# A nanobody against the head decoration protein of Enterobacteria phage P21

Target sequence: MVTKTITEQRAEVRIFAGNDPAHTATGSSGISSPTPALTPLMLDEATGKLVVWDGQKAGSAVGILVLPLEGTETALTYYKSGTFATEAIHWPESVDEHKKANAFAGSALSHAALP

Starting nanobody, numbered sequentially along the chain: AVQLQASGGGFVQPGGSLRLSCAASGFTFSIWNMGWFRQAPGKEREFVSAIIWSRDSTYYADSVKGRFTISRDNSKNTVYLQMNSLRAEDTATYYCARFLGLPLEEMQNPDGADVWGQGTQVTVSS

A model of the two together, with the target as the first chain:
Amino acid sequence: MVTKTITEQRAEVRIFAGNDPAHTATGSSGISSPTPALTPLMLDEATGKLVVWDGQKAGSAVGILVLPLEGTETALTYYKSGTFATEAIHWPESVDEHKKANAFAGSALSHAALP
Amino acid sequence: AVQLQASGGGFVQPGGSLRLSCAASGFTFSIWNMGWFRQAPGKEREFVSAIIWSRDSTYYADSVKGRFTISRDNSKNTVYLQMNSLRAEDTATYYCARFLGLPLEEMQNPDGADVWGQGTQVTVSS
Repeated sequence: MVTKTITEQRAEVRIFAGNDPAHTATGSSGISSPTPALTPLMLDEATGKLVVWDGQKAGSAVGILVLPLEGTETALTYYKSGTFATEAIHWPESVDEHKKANAFAGSALSHAALP
Repeated sequence: AVQLQASGGGFVQPGGSLRLSCAASGFTFSIWNMGWFRQAPGKEREFVSAIIWSRDSTYYADSVKGRFTISRDNSKNTVYLQMNSLRAEDTATYYCARFLGLPLEEMQNPDGADVWGQGTQVTVSS
């Protein structure tokens, strides 16, 4: 039996906390190990490549990873805008609550708890 | 090479049970979302179930909710579909899939998967 509505299934898989557009871009990857989707990303100051956000500076996360990586890819796709569910994001271990809340400050990305 | 191999289909009477297995190789299984689709003759391939890589969430089409259970075993690189209380309308070829991304609407669309297993036939008939 085909499912009745996309809305019901979408409500069961909640990665968005808002209706604003989640646009994507492609960038150079500096990621060298298996990394799951929805990992926050930052720019590596030395190389200019996108790496996993380390959670050390609020406002330094510039993207959210779209697809999982093995760590051998030279490019990656990331969300550059949208409002994501805080619960869906794969945060660094032991990140400070204020740094998490303001991880994307100054960008077109934001996050909020699901209701 | 990235491969998915589904097995466990068969012939069963209404009300019966089957357990499908899908063995994965060639990628880091533990960080990918996985799921099941099915296709009856003359119909489009339809979403059945998905399981998120962290095992925090499982999702089901309305038609199978409460009867089917998806699970995964990362140590065996395998996703399972336990199908209980089977009905004639569950008759289809069942396909396992690795999903390209999120959110759910991308996972429920067959174009949201980049790797497919070969199908395993499930036939429910008295």

All structures and changes in binding described here were computed, not measured.

## CDR1 and CDR3 at the nonpolar surface

The first mutant carried I31Y in CDR1, replacing an isoleucine that lay against target P34, T35, P36 and P68. Predicted binding deteriorated sharply versus the parent sequence, meaning the best design so far, and the mutation was discarded. The mutant could not be placed reliably on the target. Proline-rich surfaces are fairly rigid, and this one may have had no room for tyrosine.

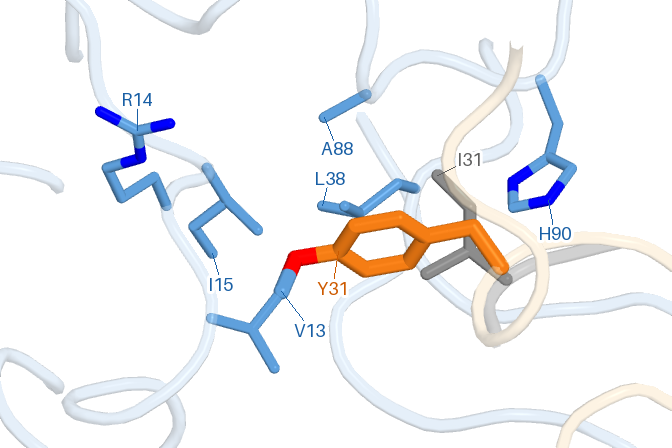
I31Y near target V13, I15, L38 and H90, with the old binder laid onto the new pose, the old side chain gray, the new one orange and target residues blue. Throughout, dashed lines are the polar contacts of just the one model drawn; the description keeps to bonds found in a majority of the models.

I31F put phenylalanine in place of the same isoleucine among the target prolines. This variant behaved in the predictions as a severely compromised binder and was dropped. Again no trustworthy pose emerged. Since phenylalanine lacks tyrosine's hydroxyl, the bulky ring was the likely problem in both mutants.

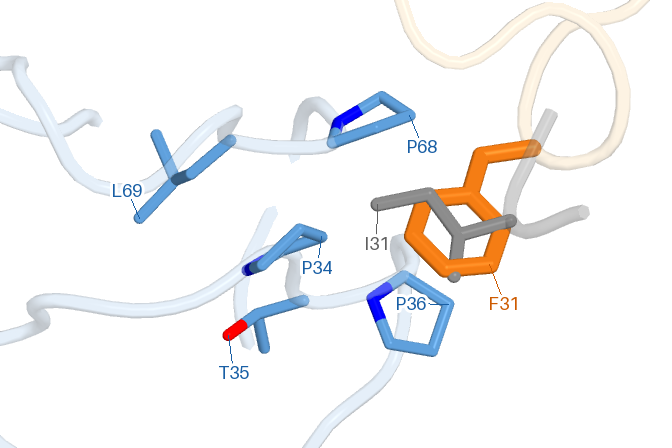
I31F beside target P34, T35, P36 and P68.

W32Y/P103L changed a CDR1 tryptophan resting on target P68 and a CDR3 proline touching target I15 and F16. The computed verdict was improved binding, and this mutant became the parent sequence. Binder Y32 stayed on target P68 and added a hydrogen bond to target E70, while binder L103 retained only target I15. Nearby, binder L102 reached target A37 but lost its backbone hydrogen bond to target Y79. Tyrosine plausibly helped by offering both a ring for the proline and a hydroxyl for the carboxylate, although neither mutation was tested alone.

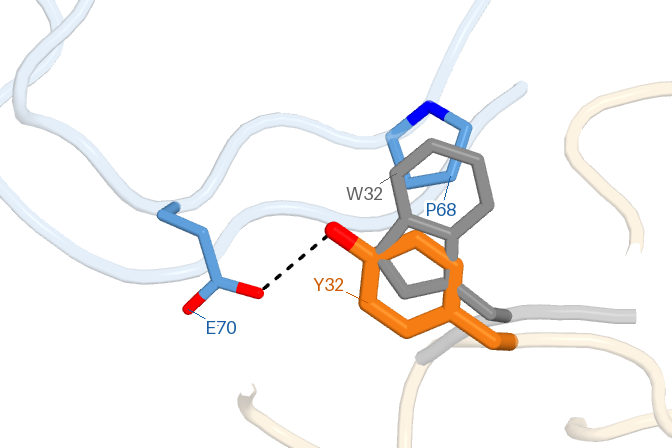
W32Y beside target P68 and E70.

L102V shortened a CDR3 leucine that contacted target A37 and L38. Introducing it raised predicted binding slightly, so it was carried forward. The valine kept target L38 and exchanged target A37 for I15, suggesting that a compact branched side chain fitted this hydrophobic patch a little better.

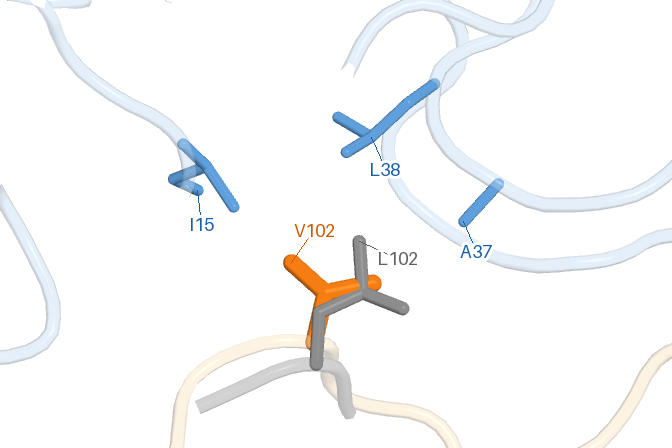
L102V among target I15, A37 and L38.

## The target's N-terminal segment

L100P/L104V altered two CDR3 leucines, the first grazing target L67 and P68 and the second grazing target Q9. The complex was predicted to form about as readily as before, and the parent sequence was retained. Binder P100 settled on target L67 and binder V104 on target A11, E12 and V13, but binder Y32 lost its hydrogen bond to target E70. Gains and losses may have cancelled.

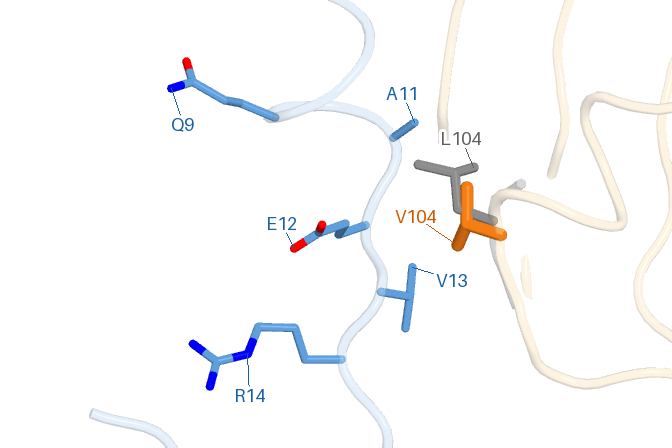
L104V near target Q9, A11, E12 and V13.

S57N/Q108R replaced a CDR2 serine and a CDR3 glutamine, neither in lasting contact with the target. No effect on affinity was predicted, and neither mutation was kept. Binder N57 remained unengaged. In a shifted pose, binder R108 formed a salt bridge with target E12 and a hydrogen bond to the backbone of target Q9. Such polar pairings may only have repaid the cost of shedding water.

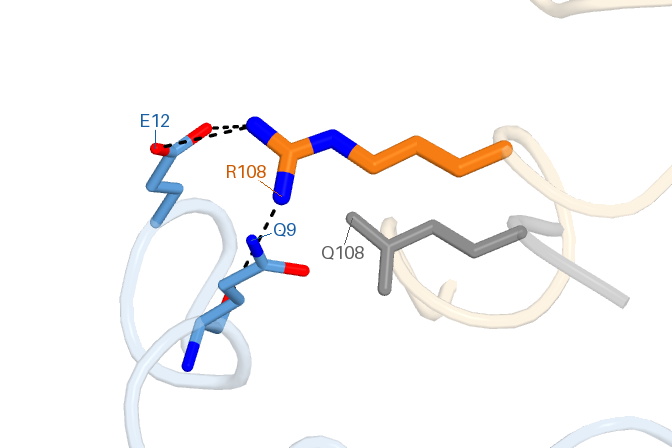
Q108R beside target Q9 and E12.

## CDR1 and CDR2 beside charged target residues

T28K/Y59E removed a CDR1 threonine that touched target P34 and hydrogen-bonded to target E70 through both backbone and side chain, along with a CDR2 tyrosine that had no stable partner. Modelled binding deteriorated greatly versus the parent sequence, which was retained. Binder K28 kept the packing and the backbone bond but lost the side-chain bond, while binder E59 met target A11, E12 and V13. Losing threonine's short-range bond or bringing an acid near target E12 could each have been responsible.

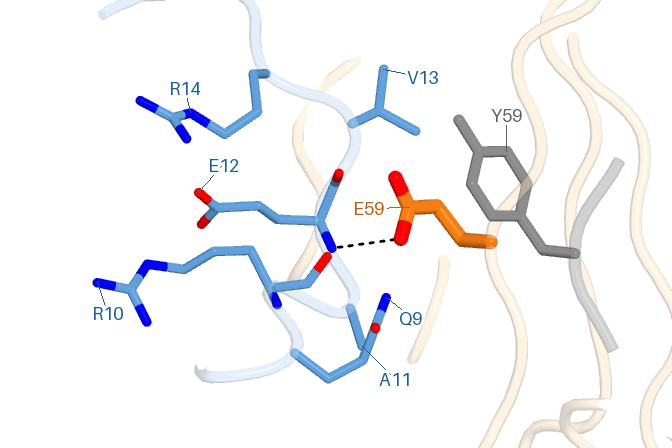
Y59E alongside target residues Q9 to R14.

F27H exchanged a CDR1 phenylalanine that only brushed target E70. The variant behaved as a weaker binder in the predictions and was set aside. Histidine brushed the same residue, so the contacts did not explain the loss. Phenylalanine may have supported the shape of the loop.

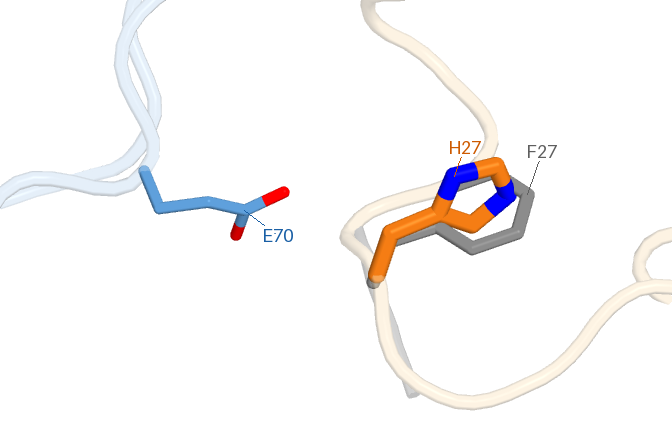
F27H near target E70.

R55G/S57R changed two CDR2 residues that made no consistent contact with the target. The verdict was slightly improved predicted binding, and both mutations entered the parent sequence. Binder G55 found no partner, and binder R57 lay near the similarly charged target R14. These contacts did not account for the gain, though glycine might have eased the loop's backbone.

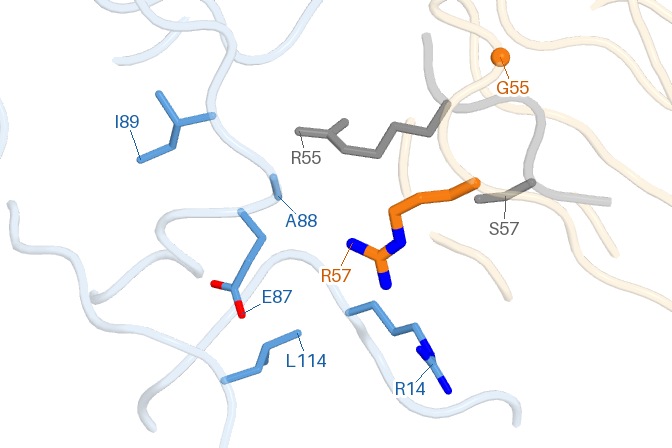
R55G/S57R near target R14, E87, A88 and L114.

## The CDR loops across the binding surface

L104F enlarged a CDR3 leucine that now rested on target A11. Introducing it left predicted binding essentially intact, and it was not adopted. The ring reached target Q9 and V13, while binder V102 lost target I15, so one contact may simply have replaced another.

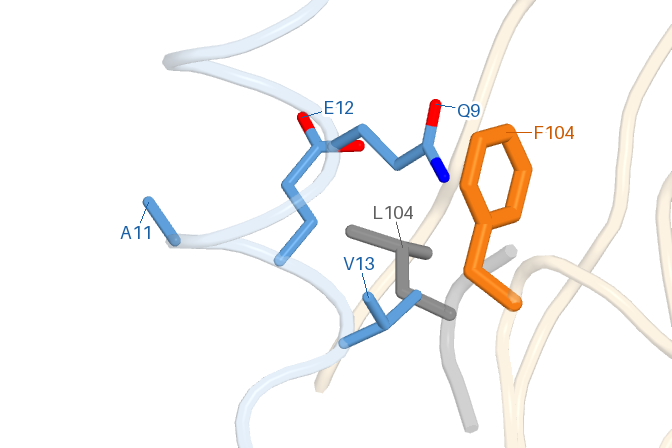
L104F near target Q9, A11 and V13.

W53V/V102M replaced the CDR2 tryptophan lying against target P36 and H90 and the CDR3 valine touching target I15 and L38. With these mutations the complex was predicted to form less readily, and the mutant was dropped. The pose moved, leaving binder V53 only skimming target P36 and binder M102 on target A37 and L38. Loss of the broad indole surface was a plausible cause, but methionine could have contributed.

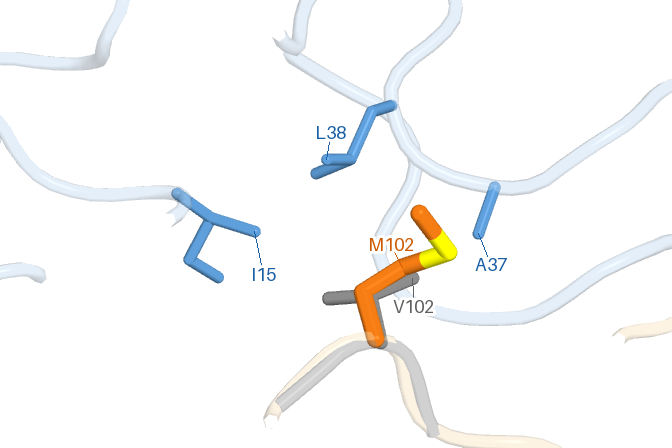
V102M among target I15, A37 and L38, with the old binder laid onto the new pose.

Q108R, this time alone, replaced a glutamine in faint contact with target A11. The expected effect on affinity was negligible, and the parent sequence stood. The arginine again formed a salt bridge with target E12, supporting the inference that this charge pair was worth little.

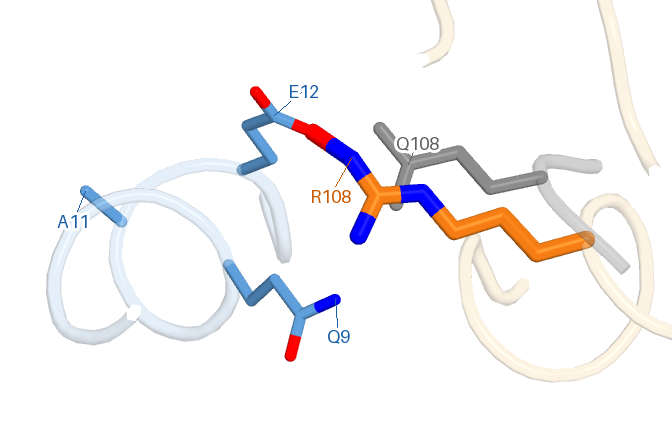
Q108R near target Q9, A11 and E12.

W53L/G101V changed the tryptophan on target P36 and H90 and a CDR3 glycine that lightly touched target L67. Predicted binding deteriorated versus the parent sequence, and both mutations were discarded. Binder L53 kept both of the tryptophan's partners, but binder V101 made no lasting contact and binder V102 lost target L38. Leucine may have covered the surface less fully, or valine may have distorted CDR3.

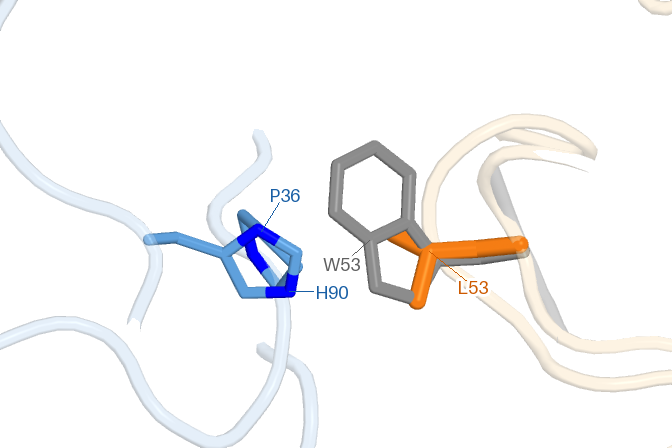
W53L beside target P36 and H90, with the old binder laid onto the new pose.

L104I swapped the leucine on target A11 for its isomer. The variant behaved as the predicted equal of the parent sequence and was not carried forward. In an altered pose, the isoleucine touched target R10 and A11, and binder V102 lost target I15. Binder position 104 thus appeared tolerant of different hydrophobic shapes.

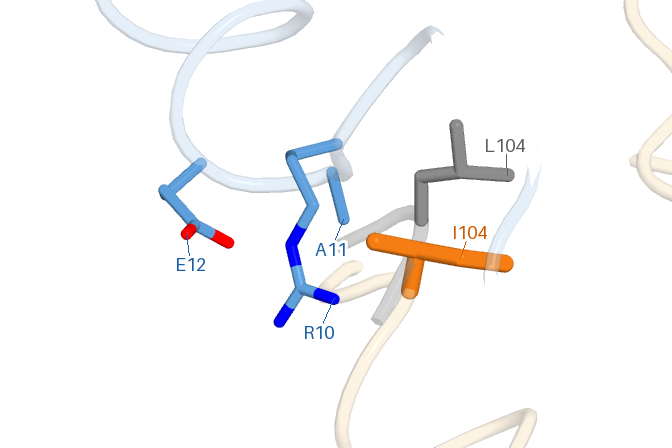
L104I near target R10, A11 and E12.

I31F/Y32W changed the isoleucine on target P34, T35, P36 and P68 and reverted the tyrosine that touched target P68 and hydrogen-bonded to target E70. The computed verdict was greatly reduced binding, and the mutant was rejected. No reliable pose was found. Because I31F alone had done the same in the starting nanobody, its ring was probably enough to explain the loss.

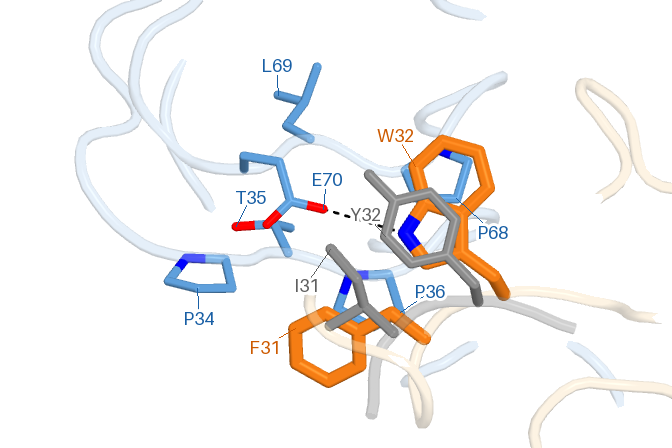
I31F/Y32W beside target P34, P36, P68 and E70.

W53N/V102F replaced the tryptophan on target P36 and H90 and the valine on target I15 and L38. The complex was expected to form less readily, so the parent sequence remained. The nanobody shifted, and its N53 scarcely reached target P36. Binder F102 spread over target V13, I15, A37 and L38, while binder L103 lost target I15. Every mutant lacking W53 had fared worse, which implicated the tryptophan, although each also carried a CDR3 mutation.

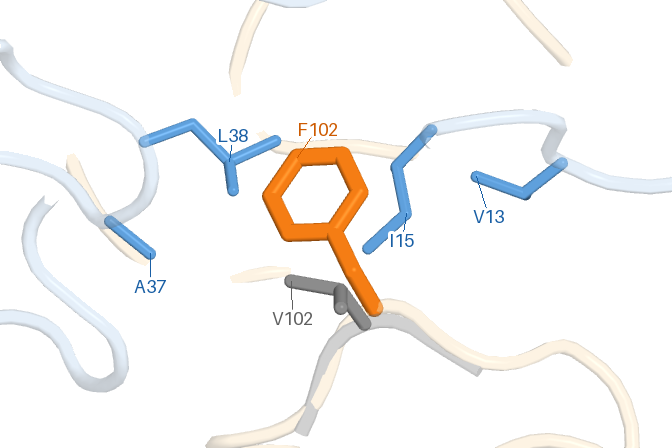
V102F among target V13, I15, A37 and L38, with the old binder laid onto the new pose.

## The whole interface

The best design carried W32Y/R55G/S57R/L102V/P103L. It was predicted to bind far better than the starting nanobody, with moderate confidence in its modelled interface.

Final sequence: AVQLQASGGGFVQPGGSLRLSCAASGFTFSIYNMGWFRQAPGKEREFVSAIIWSGDRTYYADSVKGRFTISRDNSKNTVYLQMNSLRAEDTATYYCARFLGVLLEEMQNPDGADVWGQGTQVTVSS

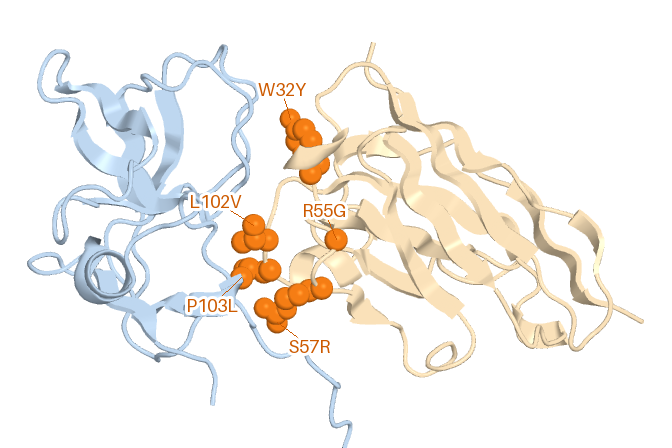
The final complex, with the target pale blue, the binder pale orange and side chains that differ from the start as orange spheres.

The predictions favored a binder that covered the target's prolines and the hydrophobic patch at target I15 and L38. In CDR1, this meant an aliphatic I31, flanked by T28 and Y32 as hydrogen-bond partners for target E70. In CDR2, they appeared to favor a broad aromatic W53 against target P36 and H90, with a slight benefit from binder G55 and R57 together. In CDR3, compact V102 and neighboring L103 supplied the hydrophobic contacts, while position 104 accepted several nonpolar side chains.

The predictions argued most clearly against an aromatic ring at binder position 31, and also against F27H, the T28K/Y59E pair and mutants with smaller residues at binder position 53. Extra contacts with the target's N-terminal segment, even salt bridges, brought no predicted gain.